# A helical minibinder against a Sneathiella PAS domain

The surface this binder covers, on a PAS domain-containing protein from Sneathiella, is formed by short helices, their adjoining loops and neighbouring β-strands. It is largely nonpolar in the middle, with serines and charged residues around the edge. The binder, 63 residues long, meets it mainly with its first two helices.

Target sequence: MDDVLHHSYEKTKKVREEVRDPRIVELLDYYLEIHPKDQMPSRRVFDPFHLPRLLSHLTLVDVERDPYRFKFRVMGSTVTDNMELEGTGKYLDEIFPDIEEQYPYLDRVTVAEESRPVHRIGQPSLSFRTDFANLERVHLPLASDGKTVDMILSMFIYNAE

Starting binder: DEEEFKKIKKKLMKLRKKLKNSGDYSDDEIKKIMKSLIKFAKDFFDLTSSEYKELYDFFLKLK

Structure prediction before any mutation:
């Protein structure tokens, strides 16, 4: 049994305890339900229609390595509205030059490198909208082979307070 | 593949029925929701152009 794979499941349970927004809790409960204890879930076993009201808050990126690049495959409409940008099909570093020192990139590197979720609350670093009090986000690993992160599923909650 | 696409379409049909039966949404609101779900499905499942067109025609076509 690989320590990295066991780490992913247990770290996800820990993140679930830290999350504030109940919609993110709902996503994490589903992710844990489909998560094998010794492997990361693949995109194939994730049924987006299980959580239809959450889909607008989701993004999905493909992970490339050496160097790390993240290509948007899916951007939910809440995310595109708040970024005022349709980024599907584009790399994060193409949309935002100099992103390599910022949380949207660094958090996804952490997910891909350490095979574990990342949770962050705070001011949006990439949104030009300033009418939100905070942004709560989670980034979850997906692995087609159960072992090497090749996609990252993220959820974004934009709160006025 | 063909069986996976049929399952996706069936799930979308059930979701639309659920939205209609809830009484919370106008027909226009349901159309917008279905458009978002179908776009999500296209990208998430790598649907072909013909599969996407079939969903678009079935759920979103005028009338």
């Amino acid at each position: 049994m690989d320590d990295v794979l066991h780490h992913s499941y247990e770290k996800t349970k820990k993140v679930r305890e830290e999350v504030r927004d109940p919609r993110i809790v709902e996503l994490l409960d589903y992710y844990l339900e489909i998560h094998p204890k010794d492997q990361m879930p693949s995109r194939r076993v994730f049924d987006p229609f299980h959580l239809p009201r959450l889909l607008s808050h989701l993004t999905l990126v493909d992970v490339e390595r050496d160097p790390y690049r993240f290509k948007f495959r899916v951007m939910g409409s809440t995310v595109t509205d708040n970024m005022e940008l349709e980024g599907t099909g584009k790399y994060l570093d193409e949309i935002f030059p100099d992103i390599e020192e910022q949380y949207p990139y660094l958090d996804r590197v952490t997910v891909a490198e350490e095979s574990r979720p990342v949770h962050r609350i705070g001011q949006p670093s990439l949104s030009f909208r300033t009418d939100f009090a905070n942004l709560e986000r989670v980034h979850l690993p997906l692995a087609s082979d159960g072992k090497t992160v090749d996609m990252i599923l993220s959820m974004f909650i934009y709160n006025a307070e | 593949d063909e069986e996976e696409f049929k399952k996706i379409k069936k799930k979308l049909m059930k979701l639309r029925k659920k939205l209609k039966n809830s009484g919370d949404y106008s027909d226009d609101e349901i159309k917008k929701i279905m458009k978002s779900l179908i776009k999500f499905a296209k990208d998430f499942f790598d649907l072909t152009s013909s599969e996407y067109k079939e969903l678009y025609d079935f759920f979103l076509k005028l009338k």

All structures and changes in binding described here are computed predictions, not measurements.

At the start, I8, K11, L12 and L15 of binder helix 1 gather around the target's F49. From helix 2, L37, F40, F44 and F45 cover a patch that includes the target's P48, L55, L58, L60 and V74. The binder's K11, K39 and D46 form salt bridges with the target's D47, E86 and R73, respectively. Each variant is compared with the reference, the best design up to that point.

## K11R

K11R, in helix 1, ranks about level with the starting design. The lysine pairs with the target's D47 and lies against F49. Arginine does both and adds a hydrogen bond to the F49 backbone, without a clear benefit. The two long, positive side chains look interchangeable here, and K11 stays.

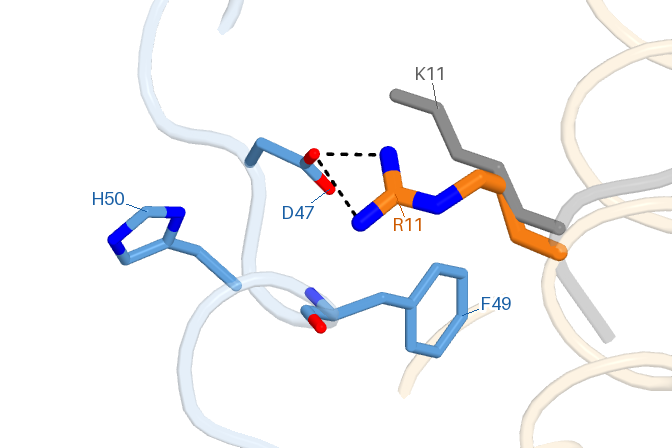
K11R beside the target's D47, F49 and H50, with the old side chain gray, the new one orange and target residues blue. Here and below, any dashes link polar atoms that lie close in one sampled model; only those that persist from model to model count as bonds in the text.

## L12A

One position along, L12A comes out far ahead in the prediction. Leucine and alanine both touch the target's F49, so the contacts alone do not explain the gain. Possibly the smaller side chain lets the helix settle more comfortably around the ring, and alanine also favors helical structure. This variant becomes the reference.

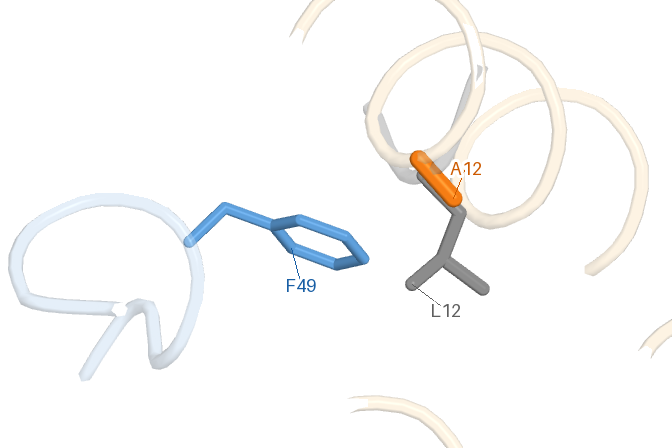
L12A next to the target's F49.

## S36N

S36N, in helix 2, is predicted to be advantageous. The serine only grazes the target's L55, S56 and S77, whereas asparagine donates or accepts a hydrogen bond with S77. The longer amide probably reaches a polar partner that serine is too short to engage. N36 is carried forward with A12.

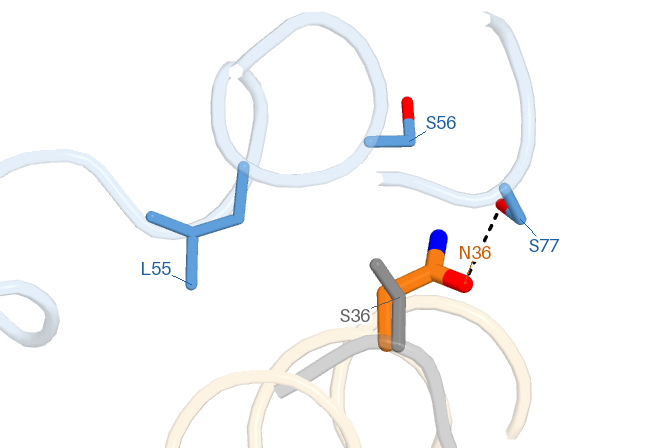
S36N with the target's L55, S56 and S77.

## F40L

The F40L variant ranks lower than the reference. This helix 2 phenylalanine rests among the target's P48, L55, L58 and V74, and leucine no longer reaches L58. The binder's K32 and N36 pick up contacts, but its F44 loses a backbone hydrogen bond to the target's R43, and its D46 loses the salt bridge to R73. Leucine seems to underfill the site and let the interface shift, so F40 is kept.

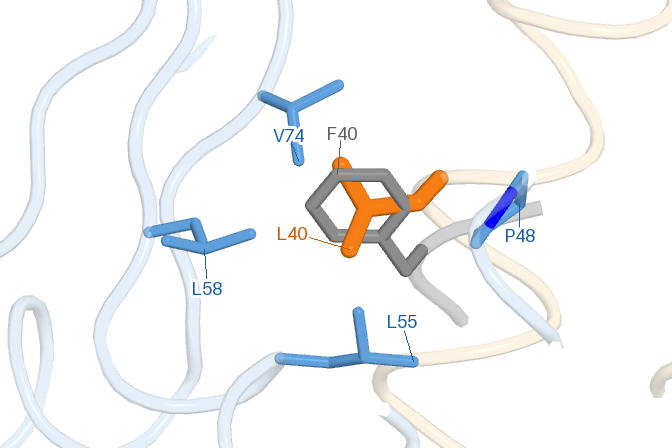
F40L among the target's P48, L55, L58 and V74.

## K11I

K11I is predicted to be very damaging. The lysine pairs with the target's D47 and touches F49, but with isoleucine the binder cannot be placed reliably, leaving no new contacts to interpret. Since arginine is tolerated, the likely problem is losing a long, flexible, positive side chain to a short, branched one. The mutation is dropped.

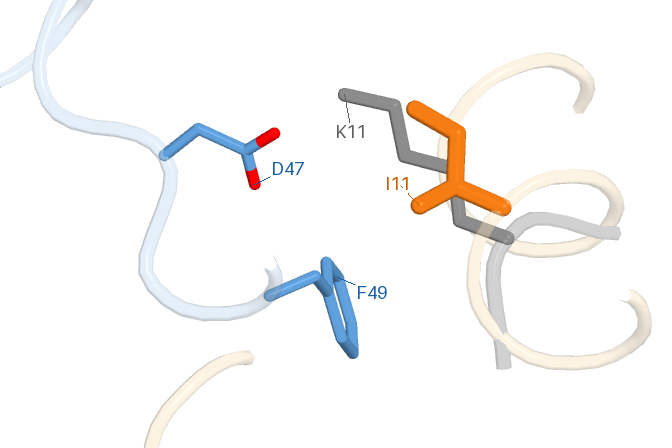
K11I near the target's D47 and F49.

## F40R

F40R falls far behind in the prediction. The phenylalanine's contacts with the target's P48, L55, L58 and V74 give way to a complex too uncertain to read. Burying a charge among these nonpolar residues would be costly. Together with F40L, this suggests that the position needs both bulk and hydrophobicity, and F40 remains.

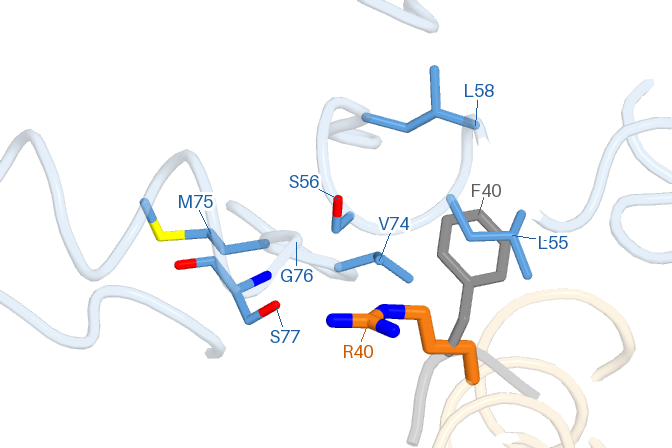
F40R with the target's L55, S56, L58, V74, M75, G76 and S77.

## L37D

With L37D, in helix 2, the design ranks much lower. Leucine lies against the target's F49 and L55. Aspartate stays beside both and also meets P52, but none of these side chains can compensate its charge, which probably accounts for the penalty. Helix 1 contacts rearrange too: the binder's L15 gains F49, I8 and K11 lose it, and the K11 salt bridge to the target's D47 breaks. L37 is retained.

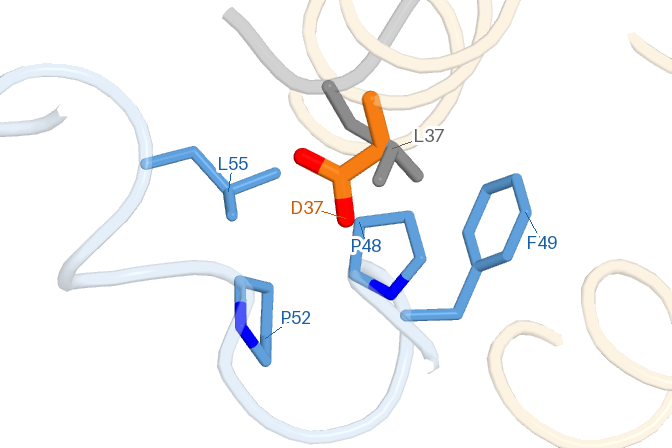
L37D facing the target's P48, F49, P52 and L55.

## I33Q

The prediction puts I33Q far behind the reference. Earlier in helix 2, this isoleucine leans on the target's P52 and R53, while glutamine finds no lasting partner. The binder's Y25 also stops stacking against R53, and N36 loses its hydrogen bond to S77. Small gains at binder K11 and A41 do not compensate. A compact hydrophobic residue appears to steady this end of the interface, and I33 stays.

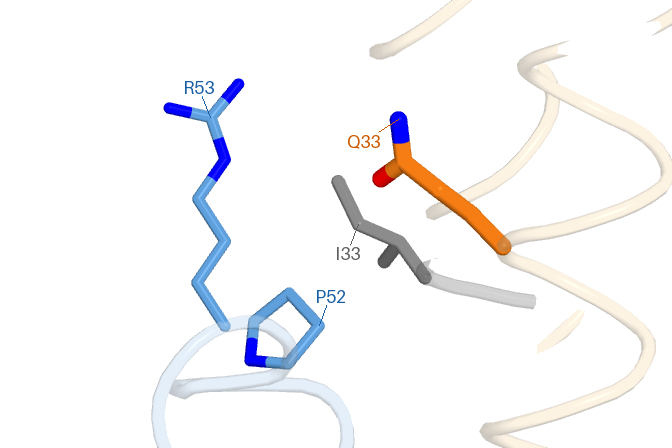
I33Q beside the target's P52 and R53.

## D46H

D46H, in the loop after helix 2, is predicted to be tolerated, with no clear change. In the current reference, the aspartate forms salt bridges with the target's R43 and R73. Histidine instead lies against R73 and hydrogen-bonds to it. A negative charge therefore seems dispensable, at least when another polar contact replaces it. The reference keeps D46.

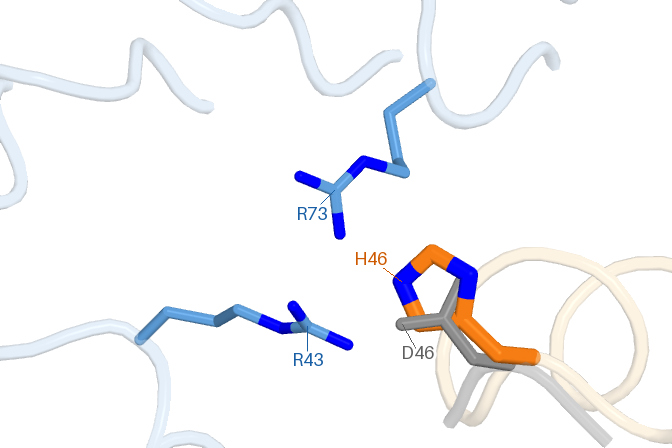
D46H with the target's R43 and R73.

## K39D

Reversing a helix 2 charge with K39D leaves the ranking essentially unchanged. The lysine, paired with the target's E86 at the start, only brushes it in this reference, and aspartate makes no persistent contact. An exposed ion pair that comes and goes probably contributes little. The mutation is not adopted.

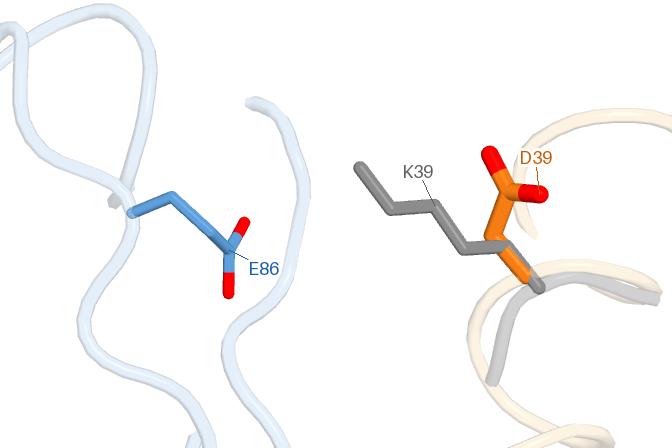
K39D near the target's E86.

## A41V

A41V, also in helix 2, ranks higher. Alanine has no consistent contact with the target, but valine reaches P48 and F49. The binder's N36 also gains contact with the target's S56, and F44 with V74. The extra methyl groups plausibly fill a gap at the nonpolar center of the interface. V41 joins A12 and N36 in the reference.

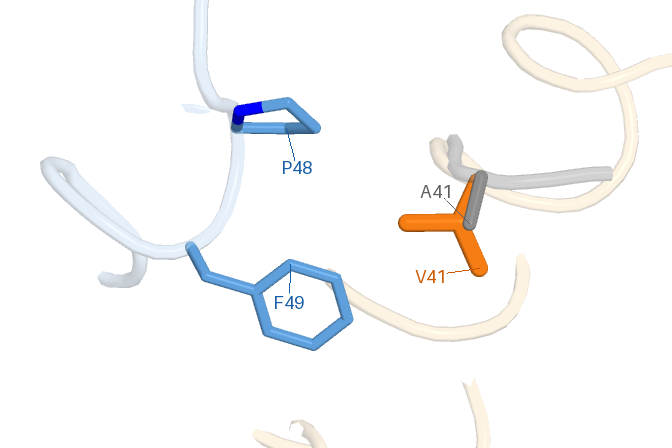
A41V against the target's P48 and F49.

## K10R

In helix 1, K10R is predicted to be neutral. Neither lysine nor arginine engages the target in any sustained way, and the charge is conserved, so little change is to be expected. K10 is left in place.

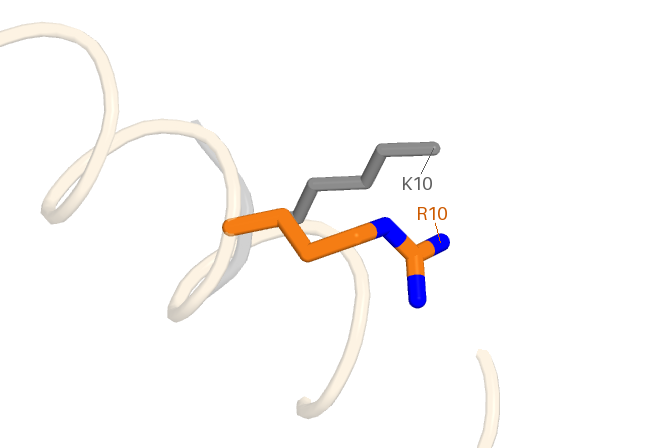
K10R, with no target residue close enough to be drawn.

## I8A

I8A comes out about even with the reference. The helix 1 isoleucine sits against the target's F49, which alanine hardly reaches. Elsewhere, the binder's K32 and N36 gain hydrogen bonds to the target's T78 and the S77 backbone, while F40 and F44 lose some contacts. These changes may offset one another, or I8 may simply contribute little. The isoleucine stays.

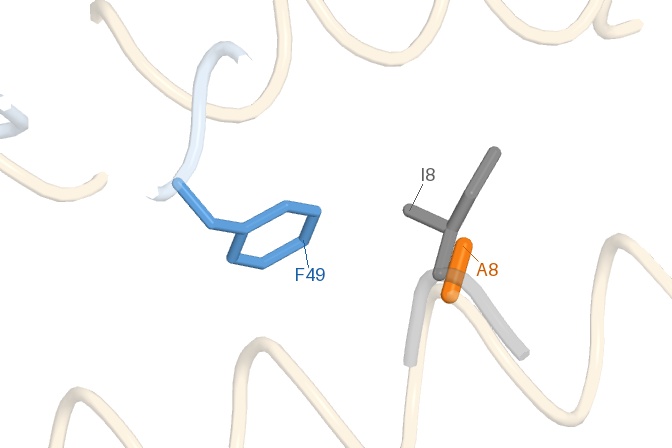
I8A next to the target's F49.

## I33W

The I33W mutation is predicted to be severely damaging. Isoleucine contacts the target's P52 and R53, but tryptophan holds only P52. The binder's Y25 loses both its hydrogen bond and its packing with R53, and N36 parts from S56. The indole is probably too bulky here. With glutamine also faring poorly, the site appears to select for size as well as hydrophobicity, and I33 is kept.

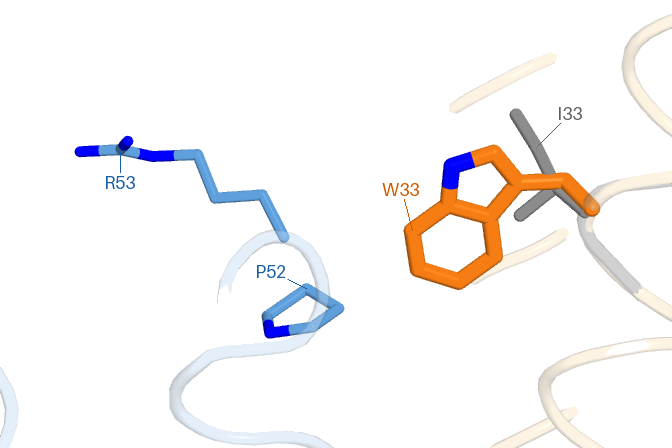
I33W with the target's P52 and R53, the old binder laid onto the new pose.

## L15V

Back in helix 1, L15V comes out ahead in the prediction. In the reference, leucine touches only the target's P52, whereas the shorter valine touches both P52 and F49. The binder's L37 gains P52 and F45 gains F49, suggesting a closer nonpolar fit. K11 loses its salt bridge to the target's D47, so that pair alone may not explain the K11I result. V15 is carried forward.

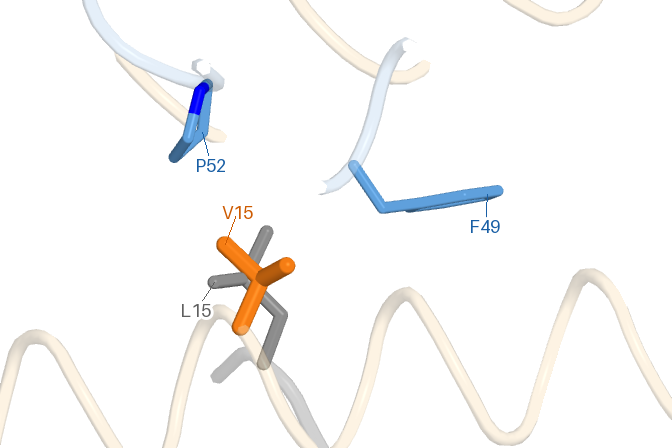
L15V beside the target's F49 and P52.

## Y25F

Y25F, in the loop between helices 1 and 2, ranks much the same as the reference. Tyrosine lies against the target's R53 and hydrogen-bonds to it, and phenylalanine keeps only the ring contact. The hydroxyl thus seems to add little. Y25 is retained.

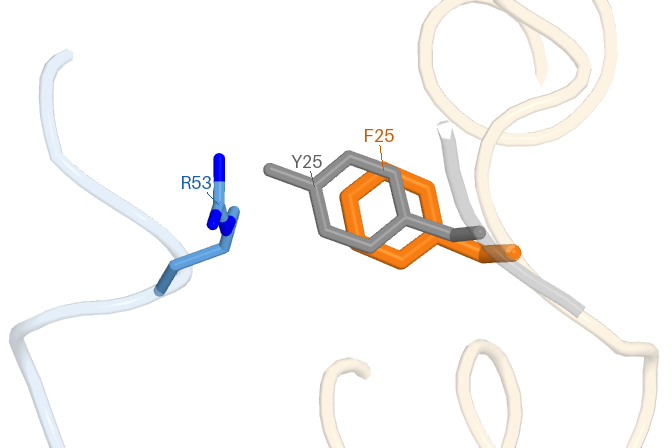
Y25F against the target's R53.

## The final design

The best design carries L12A+L15V+S36N+A41V. It ranks far higher than the start, and its interface is predicted with confidence.

Final binder: DEEEFKKIKKKAMKVRKKLKNSGDYSDDEIKKIMKNLIKFVKDFFDLTSSEYKELYDFFLKLK

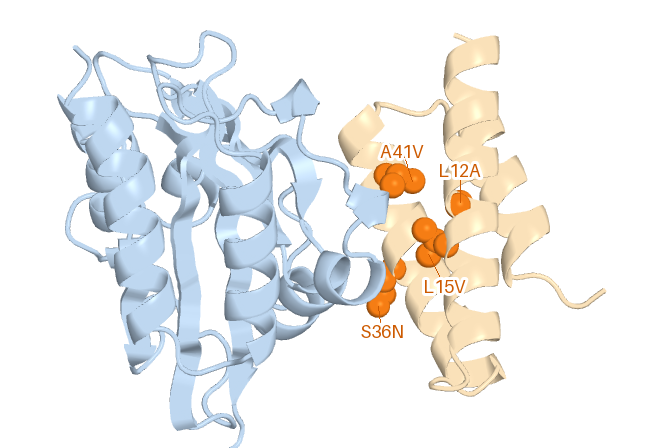
The final complex, with the target pale blue, the binder pale orange and the side chains that differ from the start as orange spheres.

## What this target wants from a binder

The predictions favor a closely fitted nonpolar core over the target's P48, F49, P52, L55, L58 and V74. On the binder, that means a large hydrophobic ring at position 40, leucine at 37 and a compact hydrophobic residue at 33. The binder's F44 and F45 also make extensive contacts, though neither is tested by mutation. Around the target's F49, modest side chains are preferred: alanine at binder position 12 and valine at 15 and 41.

At the edge, the predictions favor asparagine at binder position 36, within reach of the target's S77, and lysine or arginine at 11. Positions 8, 10, 25, 39 and 46 tolerate the substitutions tried. The changes to avoid are a charge at 37 or 40, a smaller leucine at 40, a polar or oversized residue at 33, and isoleucine at 11.